# A minibinder for a transposon-related Burkholderiales protein

Our target is a Burkholderiales protein annotated as an element of external origin with a transposon-related function.

The target sequence, possibly a single domain: MDPFADAWSVIEGWLIAEPGVSANELMDRLARMIPDAYAKKAQLRTLQRRVKAWRVERVKEMVLGSLRKHAATPTEA

The starting minibinder: STPQEEEDNREEIIEIIETILILLFPIQANPVGFEENLNFIMRLVKNNKMSEGTKKVMLAKTEETKQAFKENGAEGQKALAELLKAFEELKAAL

The two are predicted to dock like this:
Amino acid sequence: MDPFADAWSVIEGWLIAEPGVSANELMDRLARMIPDAYAKKAQLRTLQRRVKAWRVERVKEMVLGSLRKHAATPTEA
Amino acid sequence: STPQEEEDNREEIIEIIETILILLFPIQANPVGFEENLNFIMRLVKNNKMSEGTKKVMLAKTEETKQAFKENGAEGQKALAELLKAFEELKAAL
């Protein structure tokens, strides 16, 4: 179960703007924005793992995008 | 800051440096897209919990690498090797 699924679009917006932002800072923002869900600041390690995964995936996209520009391979039909 | 917060910050900085190294390594073999990668690296450095002195040094080295590649590939590769070494040494010191 992902405790951040419903808030993920907001979190991702913050990560896009500030890709180095700490998970502690993100949790503090969630606690202020959605206190009913996040005031206890539980699941910080889960958020840390999600943020790390986001950064890894962003990097893969950047590397793959660079390779595809070079290959100029058309979309497979 | 608490000891737990300090350990959490240290772990996250290490993870960010590992991400940076993943972005830097492919530039050695193929510099296409170097500027986009280096700009993203500067944002990763700027937004994290490194000390301000460390941020200043690493941002300057990253900017120097970007400018070196704009000048020519040989200068770019030299500056990139130094940047990689600097991030690896920073990670090892944490």

Every structure and every effect on binding here is a computer prediction, and none has been measured.

## Around P19 and K52 of the target

Round 1 makes L44→I in the binder's second helix, and it ranks lower than the starting design, our template until something outranks it. Leucine rests against P19 in a target loop. Isoleucine keeps that contact and reaches target G20, but the binder's I16 loses its own contact with G20. Branching close to the backbone may disturb how these residues share the loop.

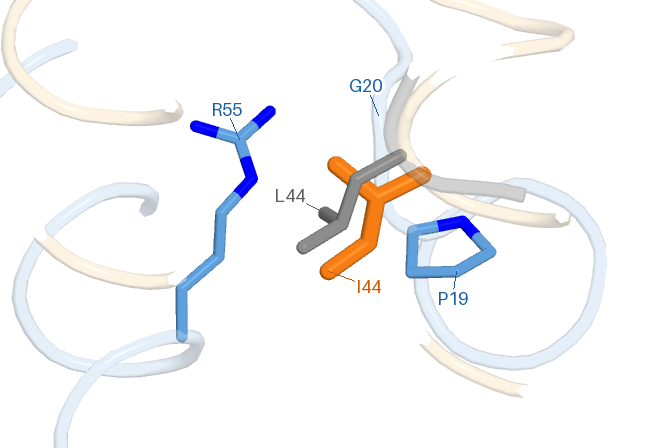
L44→I near target P19, G20 and R55, with the old side chain in gray, the new one in orange and target residues in blue. Throughout, dashed lines are the polar contacts of just the one model drawn; the discussion ignores those that don't recur across predictions.

Round 2 takes us to the binder's first helix with E15→Y, and predicted affinity falls sharply. The glutamate lies against target K52, an acid beside a base. With tyrosine, the binder cannot be placed reliably on the target, so we can only infer that a bulky ring fits poorly here.

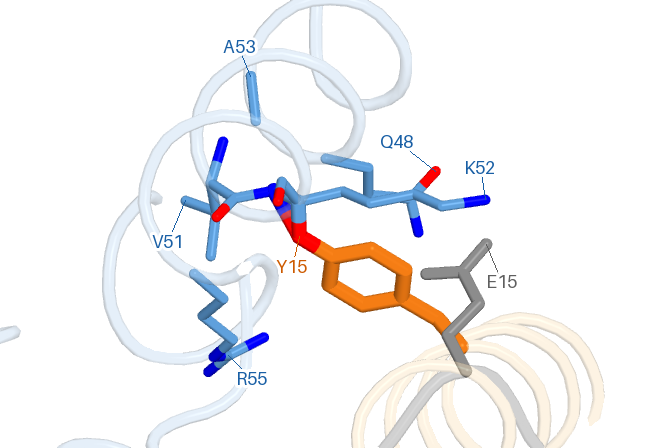
E15→Y among target Q48, K52 and R55.

In round 3, L44→V is predicted to be deleterious. Valine still meets target P19, as leucine does, and again the binder's I16 loses touch with target G20. Valine and isoleucine both branch at the beta carbon and suit a helix less well than leucine, which may be their common problem.

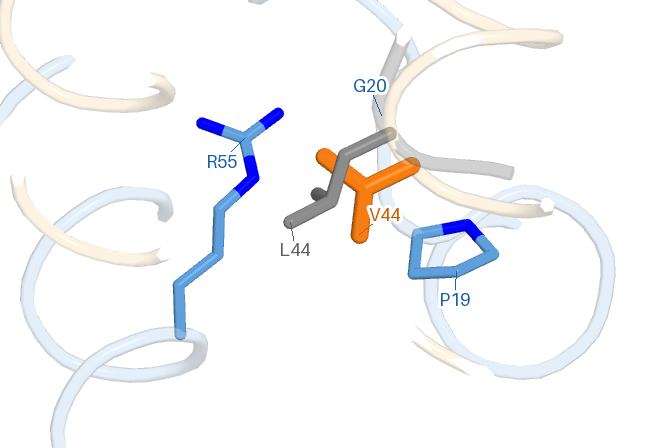
L44→V beside target P19, G20 and R55.

Round 4 tries E36→L in the second helix, which ranks far lower. The glutamate only grazes target R58, M62 and K69, yet the leucine variant has no dependable binding mode. Such light contacts hardly explain so large a loss, though an acid near arginine and lysine may supply an attraction that leucine cannot.

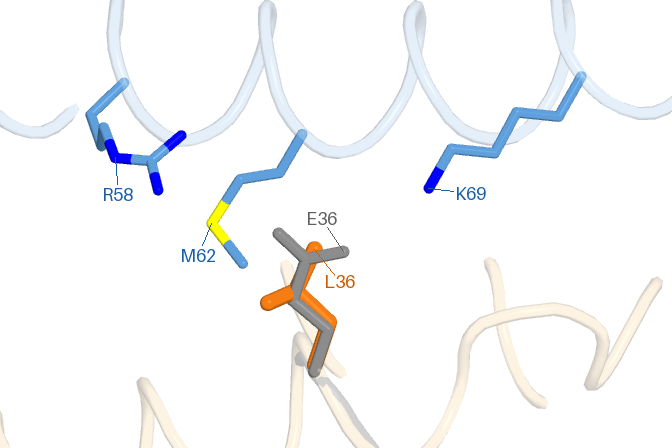
E36→L laid onto the template's pose, with target R58, M62 and K69.

With E15→Q, in round 5, predicted affinity is essentially unchanged. Glutamine keeps the glutamate's contact with target K52 and adds a hydrogen bond to target R55. The negative charge therefore seems dispensable when a polar side chain of similar shape stands in. The template keeps E15.

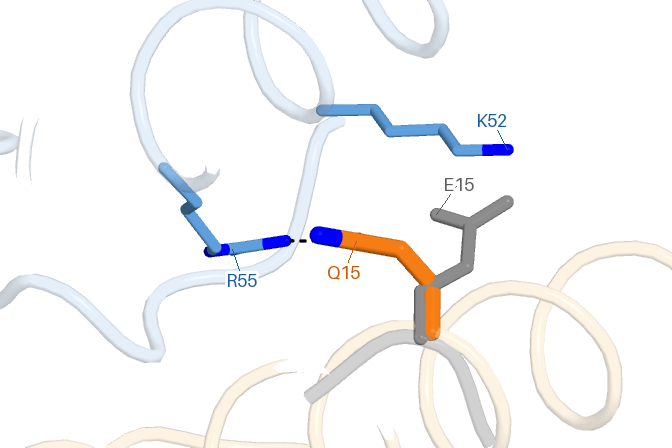
E15→Q with target K52 and R55.

## Along the binder's second helix

Round 6 brings F40→V, predicted to be strongly deleterious. The phenylalanine spans target P19, R58 and M62, where a proline ring, an arginine's long stem and a methionine offer good surfaces for an aromatic group. The valine variant yields no trustworthy complex, plausibly because valine is too short to bridge the target's loop and helix.

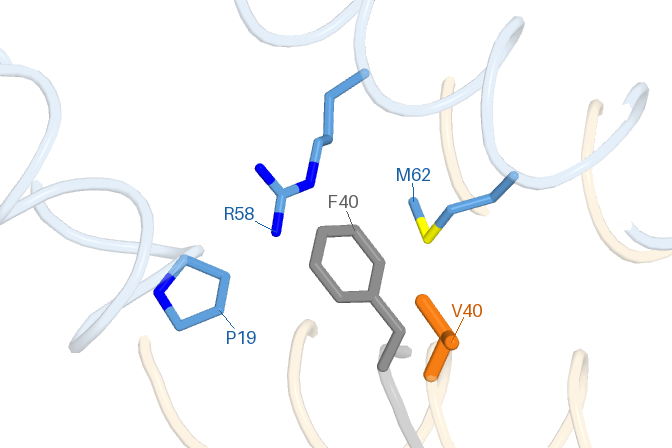
F40→V facing target P19, R58 and M62.

Round 7 makes N47→S, and predicted affinity rises. Asparagine sits against target E18 and G20. Serine keeps those contacts and hydrogen-bonds to the backbone of G20, while its own backbone bonds with that of target V21. The smaller side chain probably lets the main chains draw together. S47 joins the template.

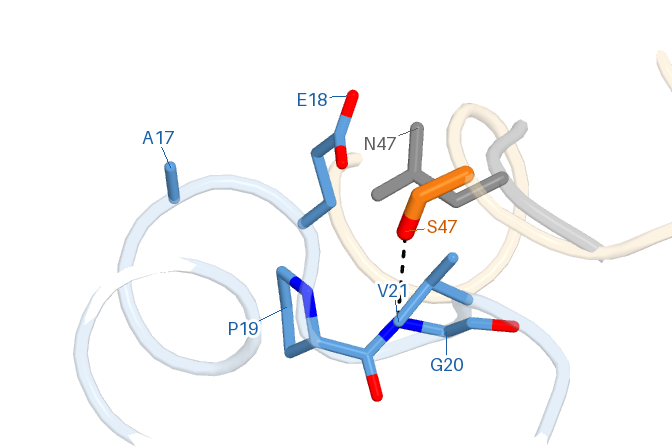
N47→S along target residues A17 to V21.

Round 8 combines D8→Y + F40→N + S47→Q and ranks far below the new template. Beforehand, the binder's D8 brushes target N24 and Q48 from the first helix, F40 covers target P19, R58 and M62, and S47 bonds to the target loop. Afterward, the binding arrangement is uncertain. Losing the ring is a reasonable suspect given round 6, but we cannot separate the three mutations.

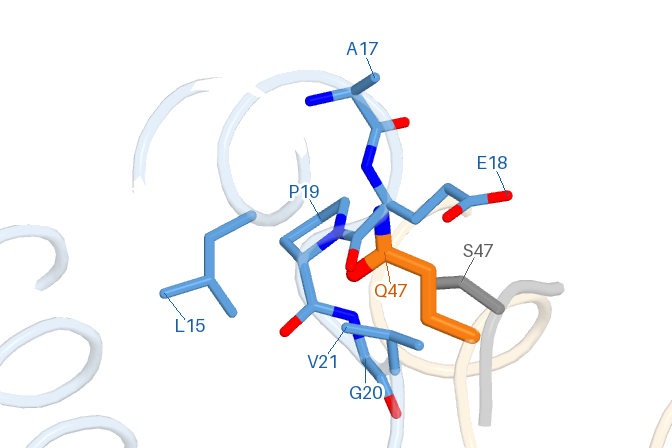
S47→Q laid onto the template's pose, with target L15 and A17 to V21.

In round 9, L44→K sends predicted affinity steeply down. Leucine gives target P19 a nonpolar partner, and with lysine no convincing complex emerges. A charge is probably costly to bury against proline, and target R55 nearby could repel it. Of the residues tried here, leucine alone is both hydrophobic and unbranched at the beta carbon.

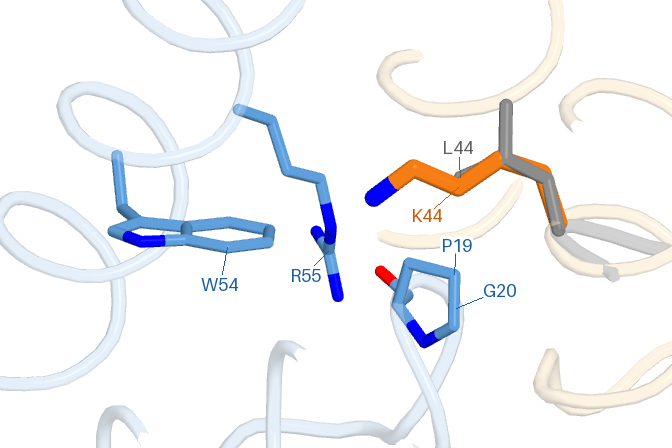
L44→K laid onto the template's pose, near target P19, G20, W54 and R55.

## Along the binder's first helix

Round 10 tests E15→K, which ranks far lower. Where glutamate meets target K52, we now have another lysine, and the binder's position becomes unreliable. Repulsion is the natural inference. Together with glutamine and tyrosine, this suggests a site that accepts losing its negative charge but resists a positive charge or a large ring.

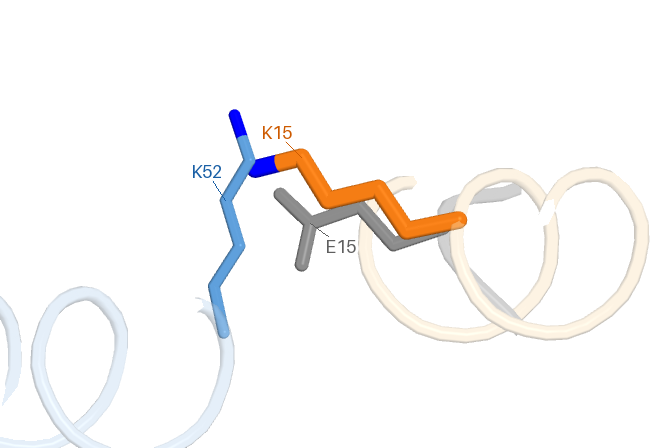
E15→K opposite target K52.

One residue along, round 11 makes I16→K, and the predicted effect is severely deleterious. The binder's isoleucine leans on target R55, while the lysine variant gives no clear placement from which to read contacts. Presumably it trades a compact hydrophobic surface for a positive charge right beside an arginine.

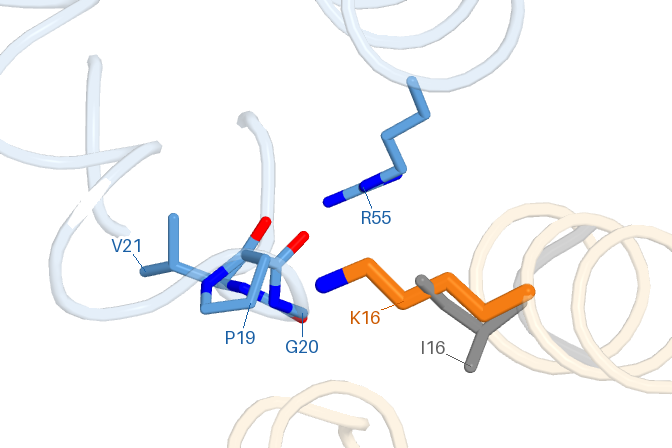
Binder I16→K laid onto the template's pose, with target P19, G20, V21 and R55.

Round 12 changes both helices with E12→S + E36→Y + R43→T, and predicted affinity falls a long way. Binder S12 still touches target S22 but lacks the glutamate's hydrogen bond to the backbone of target A23. Y36 exchanges the template's salt bridge to target K69 for contact with target M62. T43 stays on target P19, and binder D8 gains contact with target N24. The lost polar bonds may matter, but no single mutation can be blamed.

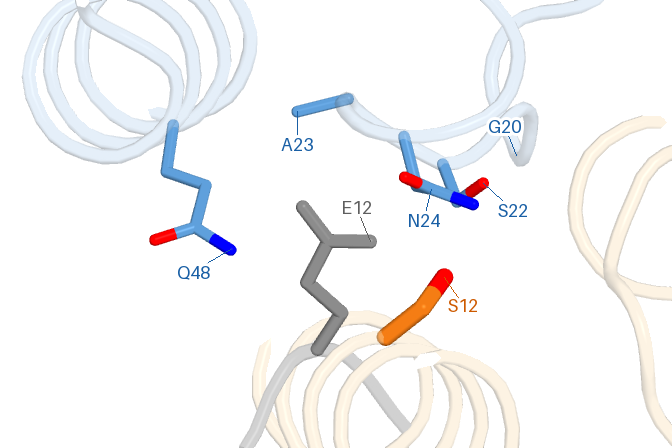
E12→S near target S22, A23, N24 and Q48.

In round 13, E12→H is predicted to be neutral. Histidine remains against target S22, and its hydrogen bond goes to the backbone of target G20 instead of A23. Binder N48 also comes into contact with G20. One bond to the target backbone apparently substitutes for another, and we stay with E12.

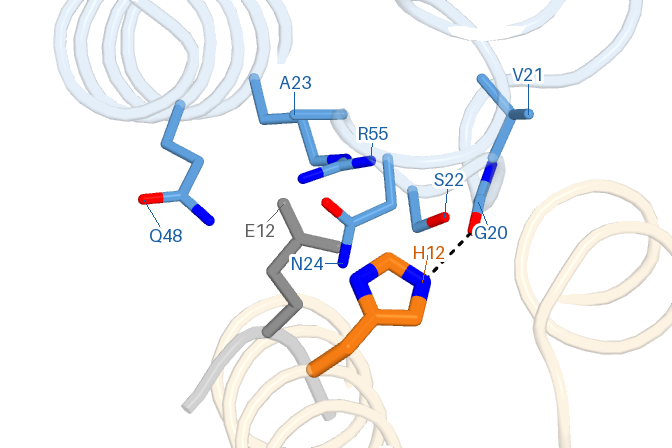
E12→H beside target G20 to N24, Q48 and R55.

Round 14 tries I16→A, which ranks lower. Alanine gives up the contact with target R55 and finds no stable replacement. Binder P26 and L44 pick up target V63 and G20, respectively, but binder E12 loses its bond to target A23, and binder R43 sits close to the like charge of target R58. Isoleucine's bulk seems to help seat this region, and removing it costs less than introducing lysine.

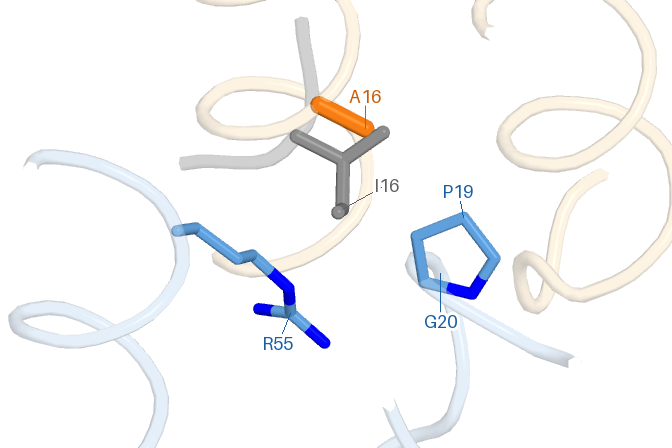
Binder I16→A with target P19, G20 and R55.

Round 15 makes T19→L, and predicted affinity rises sharply. In the template, threonine only skims target V59, whereas leucine lies across R55, V56 and V59. The neighboring turns engage too: binder D8 hydrogen-bonds to target Q48, E12 forms a salt bridge with target R55, and P26 meets target V63. A larger nonpolar side chain likely fills a hydrophobic patch that threonine leaves mostly uncovered. We carry L19 forward.

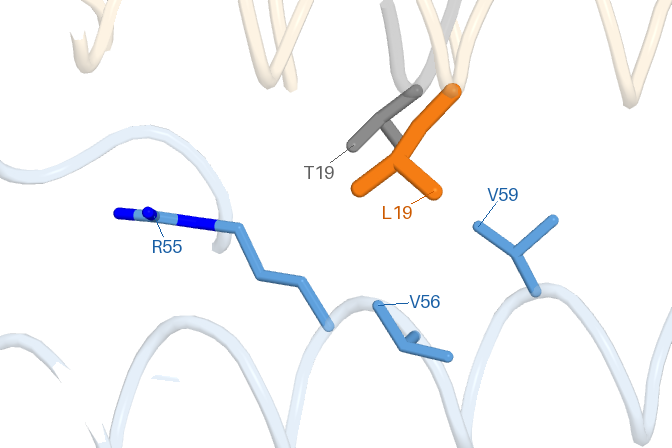
T19→L against target R55, V56 and V59.

Round 16 groups E12→I + I16→Y + V32→F, a combination predicted to be highly deleterious. In the template, binder E12 engages target S22, A23 and R55, binder I16 touches target G20 and R55, and V32, in a binder loop, has no consistent partner. The variant has no credible docked structure. Isoleucine cannot make glutamate's polar bonds, and either new ring might crowd its surroundings, but their separate effects are unknown.

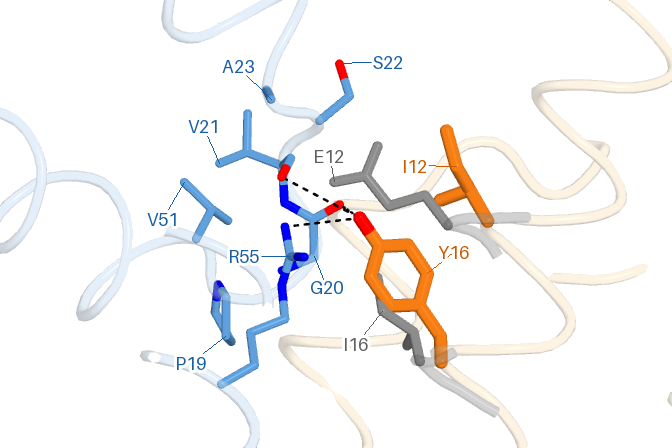
Binder E12→I + I16→Y with target P19 to A23, V51 and R55.

## The binder loop facing target V63 to H70

Round 17 introduces G33→E in the loop after the first helix, and it ranks about level with the template. Glycine makes no lasting target contact. Glutamate reaches target S66 and K69 and forms a salt bridge with the lysine, while binder E12 and N48 add packing against target R55 and G20, respectively. However, binder E36 loses its own bridge to K69, so one acid may simply be displacing another. G33 stays.

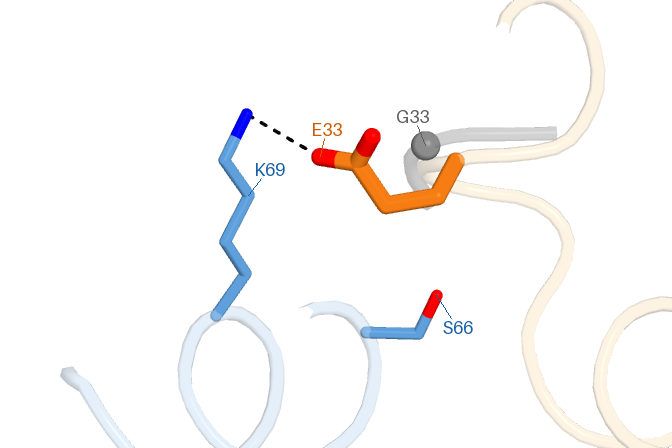
G33→E near target S66 and K69.

Round 18 combines P26→S + N30→V + L84→I and is predicted to be beneficial. Serine, late in the first helix, keeps proline's contact with target V63. Valine, in the loop, stays against target H70 but gives up asparagine's hydrogen bond to it. Position 84, in the fourth helix, has no regular target contact before or after. Elsewhere, binder N37 gains a hydrogen bond to target S66. Removing a proline may relax the helix, but no mutation is isolated, and all three enter the template.

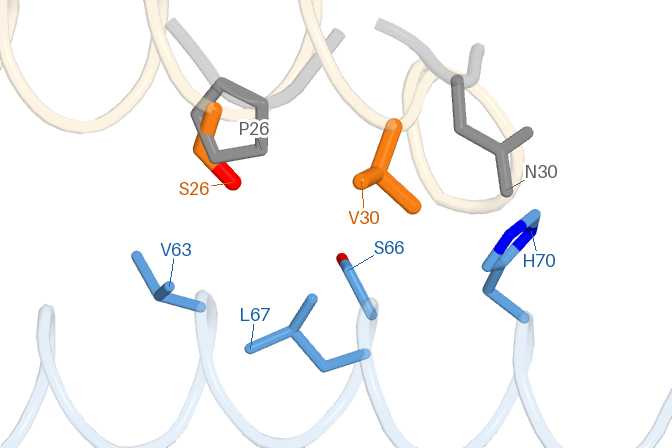
P26→S + N30→V with target V63, S66, L67 and H70.

In round 19, S47→T leaves predicted affinity about where it is. Threonine reproduces serine's contacts with target E18 and G20 and the hydrogen bonds to the backbone of G20 and V21. Binder R43 no longer sits close to target R58, with no evident gain. Either small hydroxyl residue seems to fit, and the template retains S47.

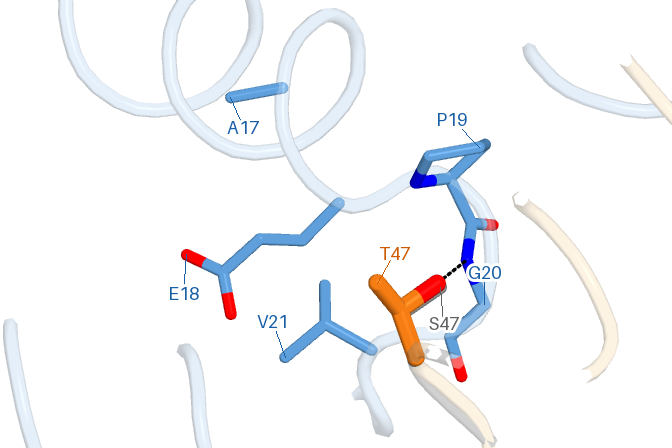
S47→T along target residues A17 to V21.

## The interface as a whole

The best design overall is the template from round 18. It carries T19→L + P26→S + N30→V + N47→S + L84→I, ranks far higher than the start, and has a confidently predicted interface.

Its sequence: STPQEEEDNREEIIEIIELILILLFSIQAVPVGFEENLNFIMRLVKSNKMSEGTKKVMLAKTEETKQAFKENGAEGQKALAELIKAFEELKAAL

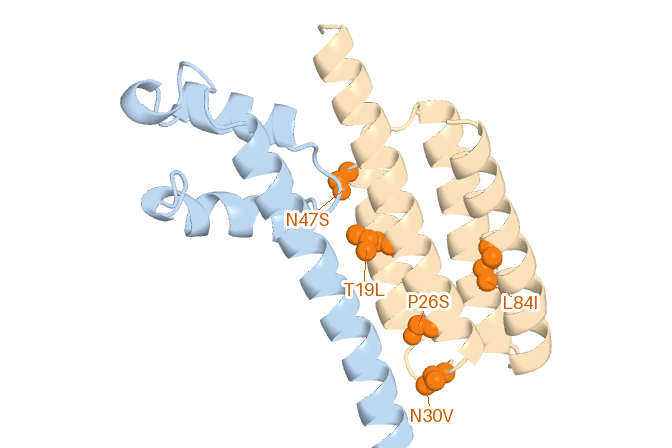
The final complex, with the target in pale blue, the binder in pale orange and side chains that differ from the start as orange spheres.

So what does this target want from a binder? The predictions favor a hydrophobic center. Leucine at binder position 19, the largest predicted gain, covers target R55, V56 and V59. Beside it, they favor isoleucine at 16 against target G20 and R55, phenylalanine at 40 across target P19, R58 and M62, and leucine at 44 on P19.

Around that center, they favor polar groups that reach the target's backbone: serine or threonine at binder position 47, and glutamate or histidine at 12. Facing the target's lysines, they favor glutamate or glutamine at 15, by K52, and glutamate at 36, near K69, where a second acid brings no clear gain. Binder S26, V30 and I84 are supported only as a set.

The predictions argue against lysine at binder positions 15, 16 and 44, all near basic target residues. They also disfavor shrinking the side chains at 16 or 40, beta-branching at 44, tyrosine at 15, and leucine at 36, however lightly that position seems to touch the target.